Mutating a nanobody against a SnoaL-like protein

Our target is a SnoaL-like domain-containing protein from Gammaproteobacteria: MLSTLTHFHGAIGWKRRLLVLLAVVMAASSPLQADPAGNQAMAIQSGLDGEAARTAIAFQQALRDGNAETARRLLADDVYIYEGKGVERSADEYAHHHMPGDMAFLKSLSFTPLEHRVREAGDMAYSVAKTRLQGQYKGKDIDLISVETLVLARTGNGWKIVHIHWSHG

Our starting binder is this nanobody: QVQLQESGGGLVQPGGSLRLSCAASGDVSNIFFMGWYRQSPGKQRELVATILSFGKTIHVYSVKGRFTISRENAKNAWYLQMNSLKPEDTGVYYCHAMLFSFGESWGQGTQVTVSS

Residues are numbered sequentially along each chain, not by an antibody scheme. The site consists mostly of target strands, where Met124, Tyr126, Val151 and Val162 offer hydrophobic surface. Arg117 and Arg119 lie by the nanobody's CDR3, while Tyr80, Tyr82, His163 and the loop residue Asp78 face its CDR2.

Every structure and binding effect we will see is predicted, and none is measured. Each mutant is built on the best design so far, the incumbent, and compared with it.

Mutant 1. We begin with F32V, L99F and F100L. The binder's Phe32 lies against the target's Tyr126, Thr149 and Val151, while Leu99 and Phe100 hydrogen-bond to Tyr126 through their backbones. Computed binding goes up sharply, and this becomes the incumbent. Val32 keeps only Tyr126, Phe99 just grazes that residue, and Leu100 preserves the backbone bond. The contacts, mostly losses, do not explain the gain, and we cannot credit any one mutation.

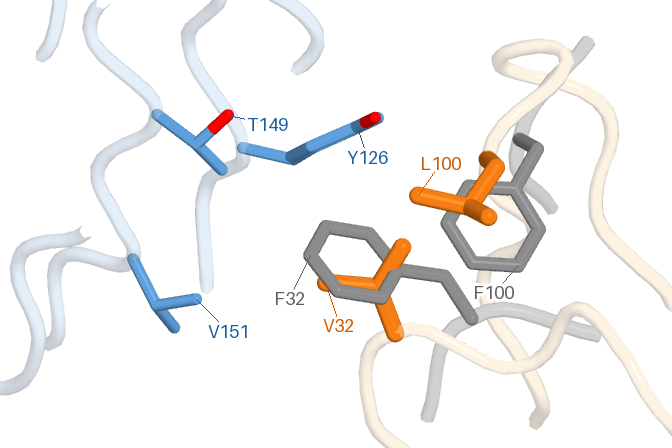
F32V and F100L beside Tyr126, Thr149 and Val151, with old side chains gray, new ones orange and target residues blue. Dashes in these pictures mark polar contacts in a single prediction; a bond that most other predictions lack is treated as absent in the text.

Mutant 2. Next come F33L, F54L and F99T. The binder's Phe33 rests on the target's Met124, Ala125 and Val151, Phe54 meets Tyr80, Tyr82 and His163, and Phe99 brushes Tyr126. The predicted effect is strongly negative, and no reliable complex emerges. Removing these rings together may cost too much hydrophobic surface, though we cannot say which matters most.

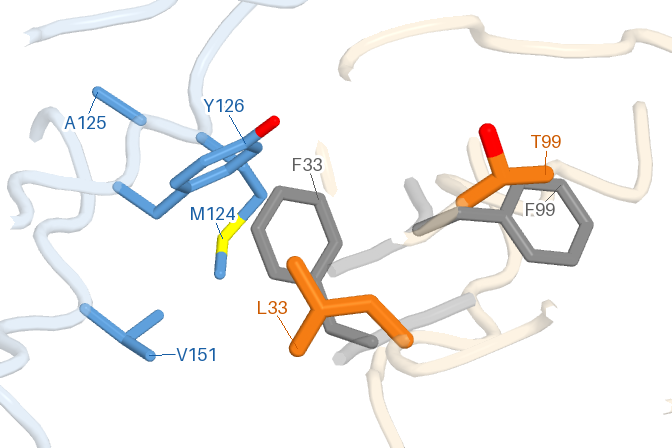
F33L and F99T near the target's Met124, Ala125, Tyr126 and Val151.

Mutant 3. Now take F33W, I58M and F102I. Phe33 sits as before, and the binder's Ile58 touches the target's Val162. Phe102, in CDR3, spreads across Arg117, Val118, Arg119, Tyr126 and Val128, and its backbone hydrogen-bonds to Arg119. Computed binding goes down. Trp33 adds Tyr126 and Met58 adds Met124, but Ile102 has no lasting contact, and the framework's Tyr37 loses its hydrogen bond to the target's Ala121. Position 102 is a plausible culprit, although it is not isolated here.

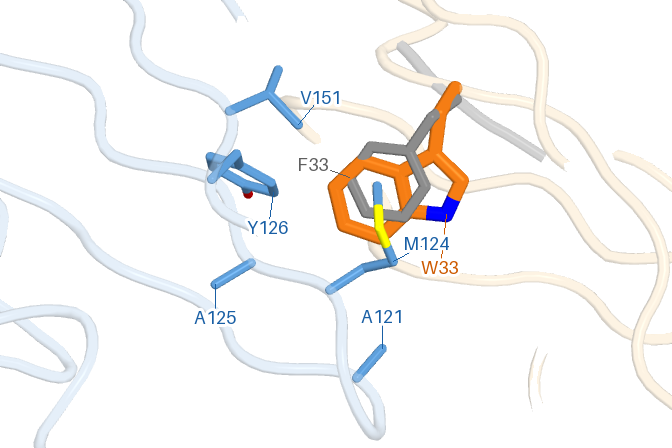
F33W among the target's Ala121, Met124, Ala125, Tyr126 and Val151.

Mutant 4. T50S removes a methyl group from a CDR2 residue that touches the target's Met124. The predicted effect is positive, and we carry Ser50 forward. Serine still meets Met124, while the binder's Lys56 now reaches Val162 and Ile58 reaches Ala153. Perhaps the smaller side chain lets CDR2 settle more comfortably onto the strands.

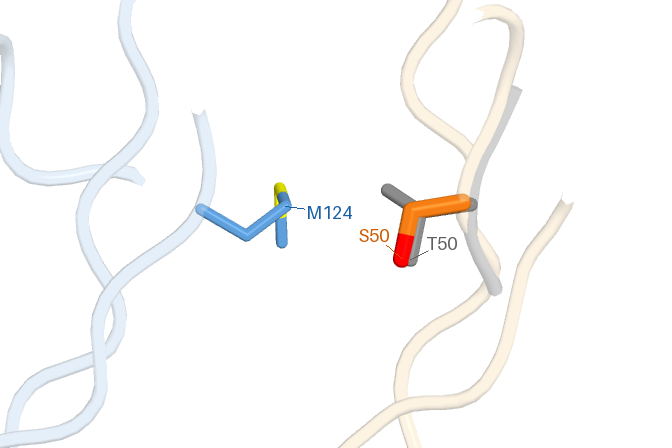
T50S next to the target's Met124.

Mutant 5. Consider K56H. The binder's Lys56 forms a salt bridge with the target's Asp78, hydrogen-bonds to its backbone, and touches Tyr80 and Val162. Computed binding hardly moves, so the incumbent stays. His56 gives up the salt bridge and Val162, but hydrogen-bonds to Asp78 and keeps Tyr80. A polar partner for Asp78 seems to serve about as well as a charged one.

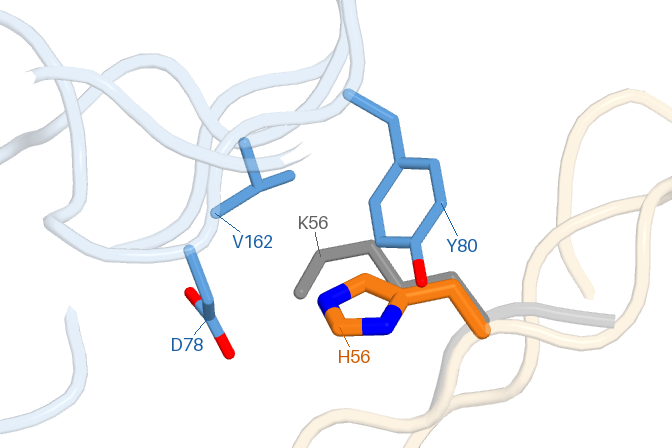
K56H with the target's Asp78, Tyr80 and Val162.

Mutant 6. F54N puts a small amide in place of the CDR2 ring that meets the target's Tyr80, Tyr82 and His163. The predicted effect is neutral, and we keep Phe54. Asn54 hydrogen-bonds to Tyr82, the binder's Leu52 gains Val151, and Lys56 sits less snugly against Asp78 and Tyr80. The new hydrogen bond may make up for the lost aromatic contact.

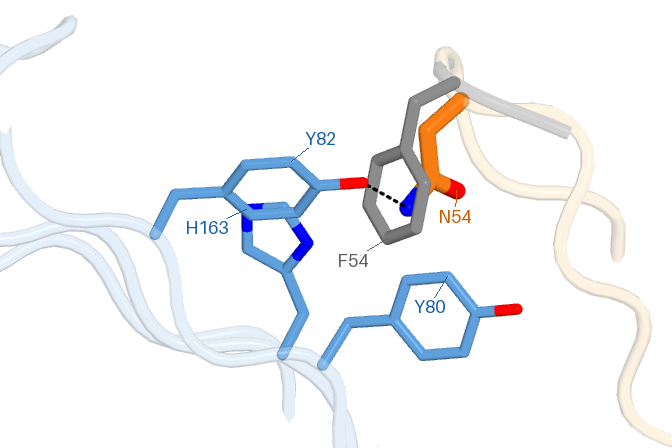
F54N facing the target's Tyr80, Tyr82 and His163.

Mutant 7. L52Y enlarges the CDR2 residue that lies against the target's His163. Computed binding goes down steeply. The complex cannot be modelled with confidence, so we have no new contacts to read. The likely inference is that a long, rigid tyrosine does not fit the space that leucine occupies.

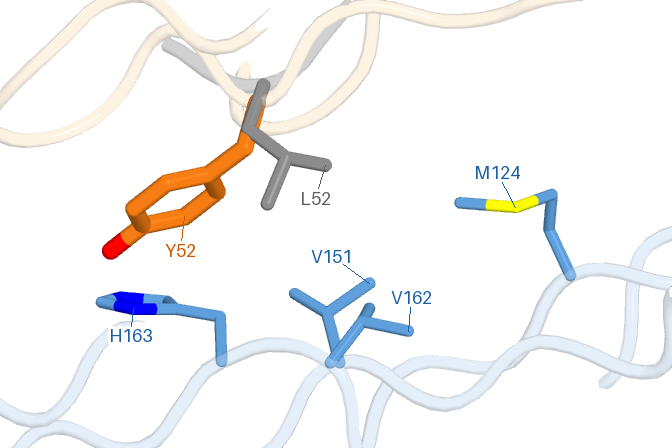
L52Y overlaid on the incumbent's pose, with the target's Met124, Val151, Val162 and His163.

Mutant 8. F33Y adds a hydroxyl to the CDR1 ring resting on the target's Met124, Ala125 and Val151. Here the predicted effect is negative. Tyr33 holds on to Met124 and Val151 but loses Ala125. This patch is nonpolar, and burying a hydroxyl there probably costs water contacts that nothing replaces.

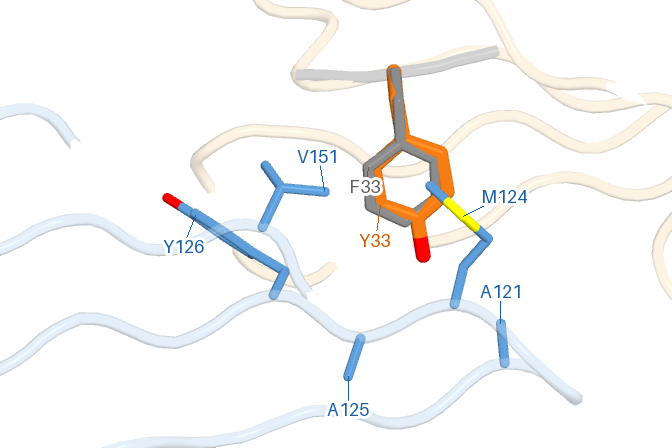
F33Y near the target's Ala121, Met124, Ala125, Tyr126 and Val151.

Mutant 9. We combine S50K, L52Q and F102M. The binder's Ser50 touches the target's Met124, Leu52 touches His163, and Phe102 covers the patch around Arg119 and Tyr126. Down goes computed binding, by a wide margin, leaving no trustworthy arrangement of the chains. A long charged residue beside Met124, a polar replacement for leucine and the missing ring could each contribute.

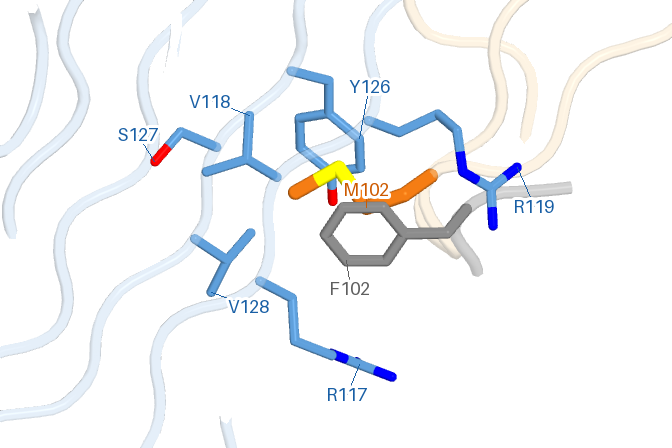
F102M overlaid on the incumbent's pose, with the target's Arg117, Val118, Arg119, Tyr126, Ser127 and Val128.

Mutant 10. F102P changes only the CDR3 residue spanning the target's Arg117, Val118, Arg119, Tyr126 and Val128. The predicted effect is large and negative. Pro102 merely skims Arg119, and the binder's Glu104 loses its salt bridge to that arginine. Proline has no aromatic face, lacks a backbone NH and restricts the loop, so both the side chain and the backbone may be at fault.

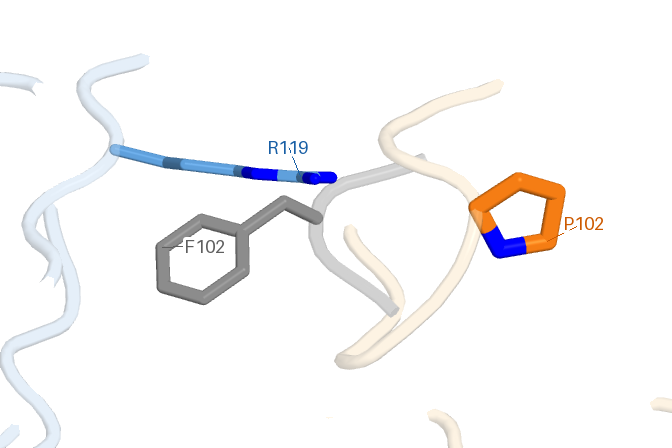
F102P by the target's Arg119, with the old binder overlaid on the new pose.

Mutant 11. This one carries V32L, S50T and F102G. The binder's Val32 touches the target's Tyr126, Ser50 touches Met124, and Phe102 makes its broad contact around Arg119. Computed binding goes far down, and the model finds no convincing placement. Threonine has already proved less favorable than serine at 50, and glycine removes the entire side chain at 102. The effect of Leu32 cannot be separated from these.

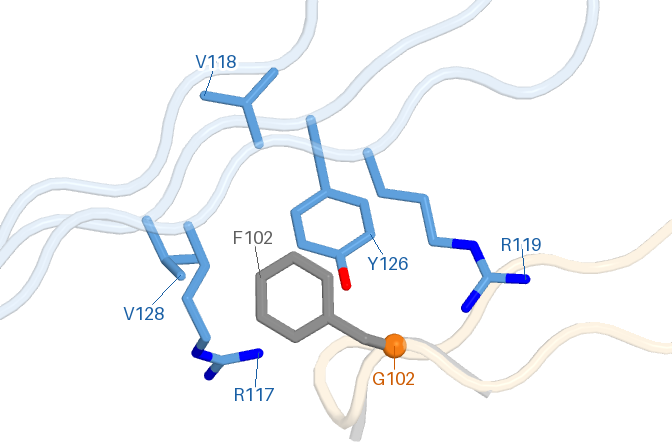
F102G with the target's Arg117, Val118, Arg119, Tyr126 and Val128.

Mutant 12. L52S, F54L and I58A all shrink CDR2 side chains. Leu52 meets the target's His163, Phe54 meets Tyr80, Tyr82 and His163, and Ile58 meets Met124, Ala153 and Val162. The predicted effect is heavily negative, with the binder's position left uncertain. Since asparagine is tolerated at 54, suspicion leans toward the lost hydrophobic bulk at 52 and 58, but leucine at 54 is never tested alone.

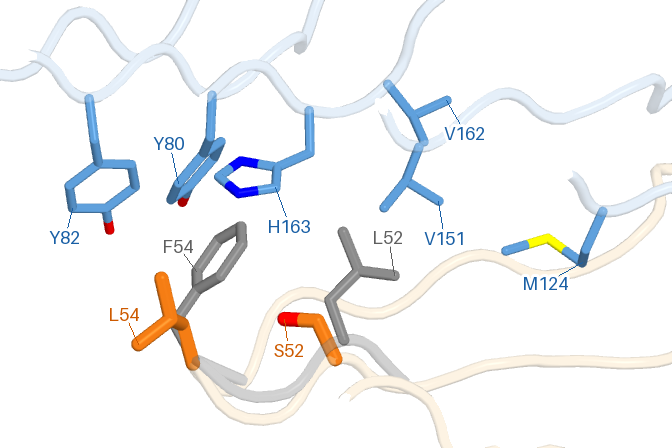
F54L and L52S overlaid on the incumbent's pose, with the target's Tyr80, Tyr82, Met124, Val151, Val162 and His163.

Mutant 13. M34L alters a CDR1 residue that has no persistent contact with the target. Computed binding goes up, giving us a new incumbent. Leu34 does not engage the target either, and the binder's Lys56 and Ile58 lose Val162 and Ala153 respectively, so the contacts offer no explanation. This position usually points into a nanobody's core, where leucine might subtly adjust the support for neighboring Phe33.

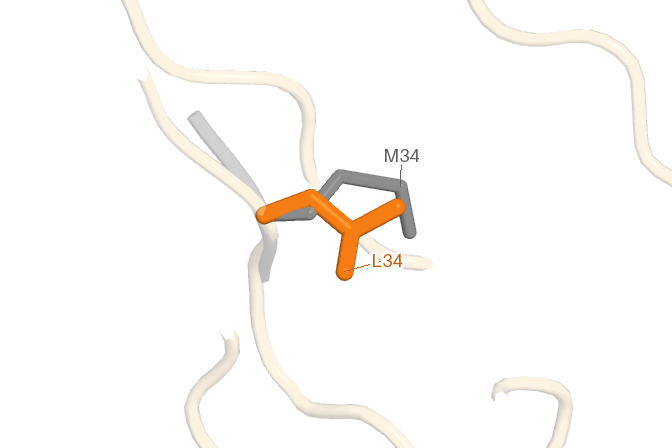
M34L, with no target residue close enough to be drawn.

Mutant 14. F102E places an acid where the binder's ring lies against the target's Arg117, Val118, Arg119, Tyr126 and Val128. The predicted effect is sharply negative. Despite the nearby arginines, Glu102 forms no stable contact. Taken with the isoleucine, methionine, proline and glycine mutants, this suggests that the patch wants a flat ring, which can lie along arginine side chains and against tyrosine and valine alike.

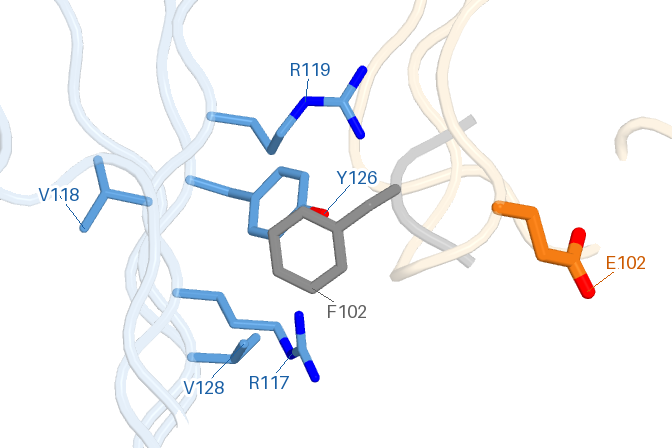
F102E near the target's Arg117, Val118, Arg119, Tyr126 and Val128.

Mutant 15. F54N returns, now alongside Leu34, with the binder's Phe54 still against the target's Tyr80, Tyr82 and His163. Computed binding is essentially unchanged, and the incumbent stands. Asn54 again hydrogen-bonds to Tyr82, and Lys56 again loses Tyr80. The same apparent trade of ring contact for a hydrogen bond thus holds in both backgrounds.

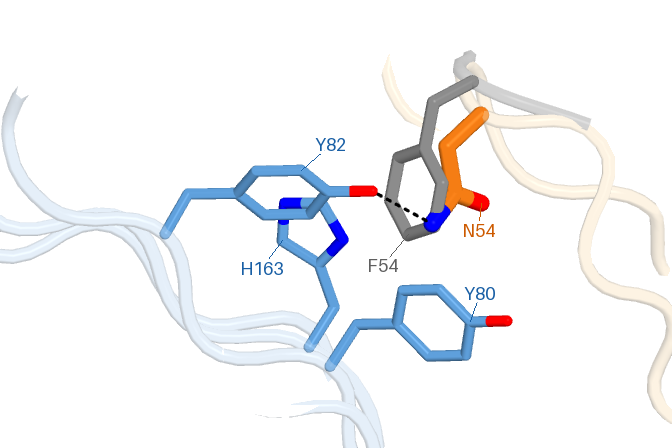
F54N beside the target's Tyr80, Tyr82 and His163.

Mutant 16. S50Y puts a large ring where the binder's serine touches the target's Met124. Computed binding goes down a long way. Tyr50 still reaches Met124, but Ile58 loses both Met124 and Val162. The ring probably crowds its neighbor off the strands, which fits the preference for serine over threonine.

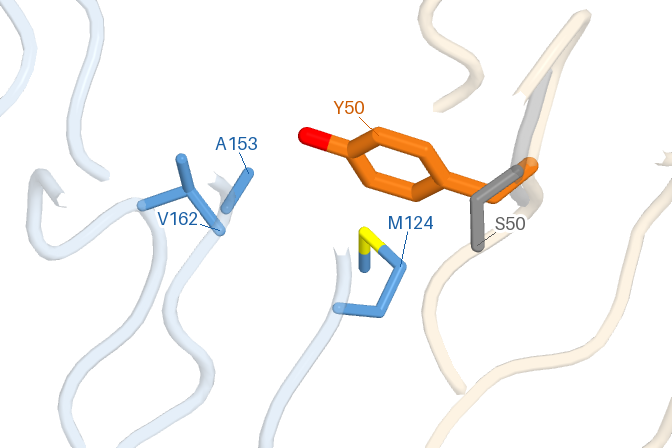
S50Y with the target's Met124, Ala153 and Val162.

The best design overall is mutant 13, which carries F32V, M34L, T50S, L99F and F100L. Its interface is modelled with confidence, and its predicted binding is far better than that of the starting nanobody.

Here is its sequence: QVQLQESGGGLVQPGGSLRLSCAASGDVSNIVFLGWYRQSPGKQRELVASILSFGKTIHVYSVKGRFTISRENAKNAWYLQMNSLKPEDTGVYYCHAMFLSFGESWGQGTQVTVSS

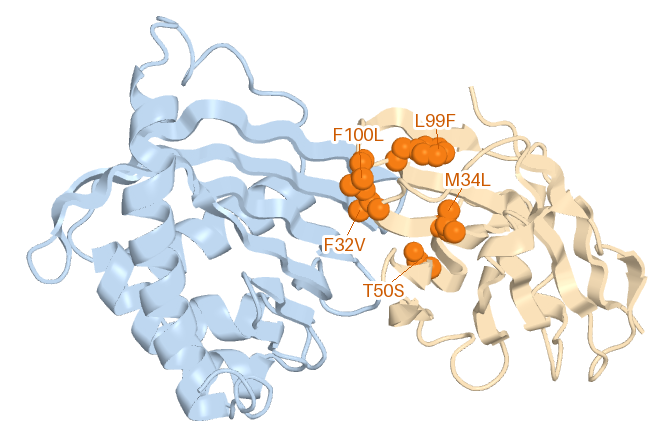
The whole final complex, with the target pale blue, the binder pale orange and side chains that differ from the start as orange spheres.

So what does this target want? The predictions favor phenylalanine at binder position 102, covering the target's Arg117, Val118, Arg119, Tyr126 and Val128, and phenylalanine at 33, against Met124, Ala125 and Val151. They favor a small serine at 50 beside Met124, flanked by medium-sized hydrophobic residues, Leu52 at His163 and Ile58 at Met124 and Val162, although 58 is never changed alone.

There is more freedom toward Asp78 and Tyr82, where lysine or histidine serves at binder position 56 and phenylalanine or asparagine at 54. Val32, Phe99 and Leu100 are favored as a set, and Leu34 helps without touching the target. The best model also retains Tyr37's hydrogen bond to the target's Ala121 and Glu104's salt bridge to Arg119, neither tested directly.

The predictions argue against a hydroxyl on the ring at 33, bulk at 50, tyrosine at 52 and, most consistently, giving up the aromatic ring at 102, even for a charge that looks complementary.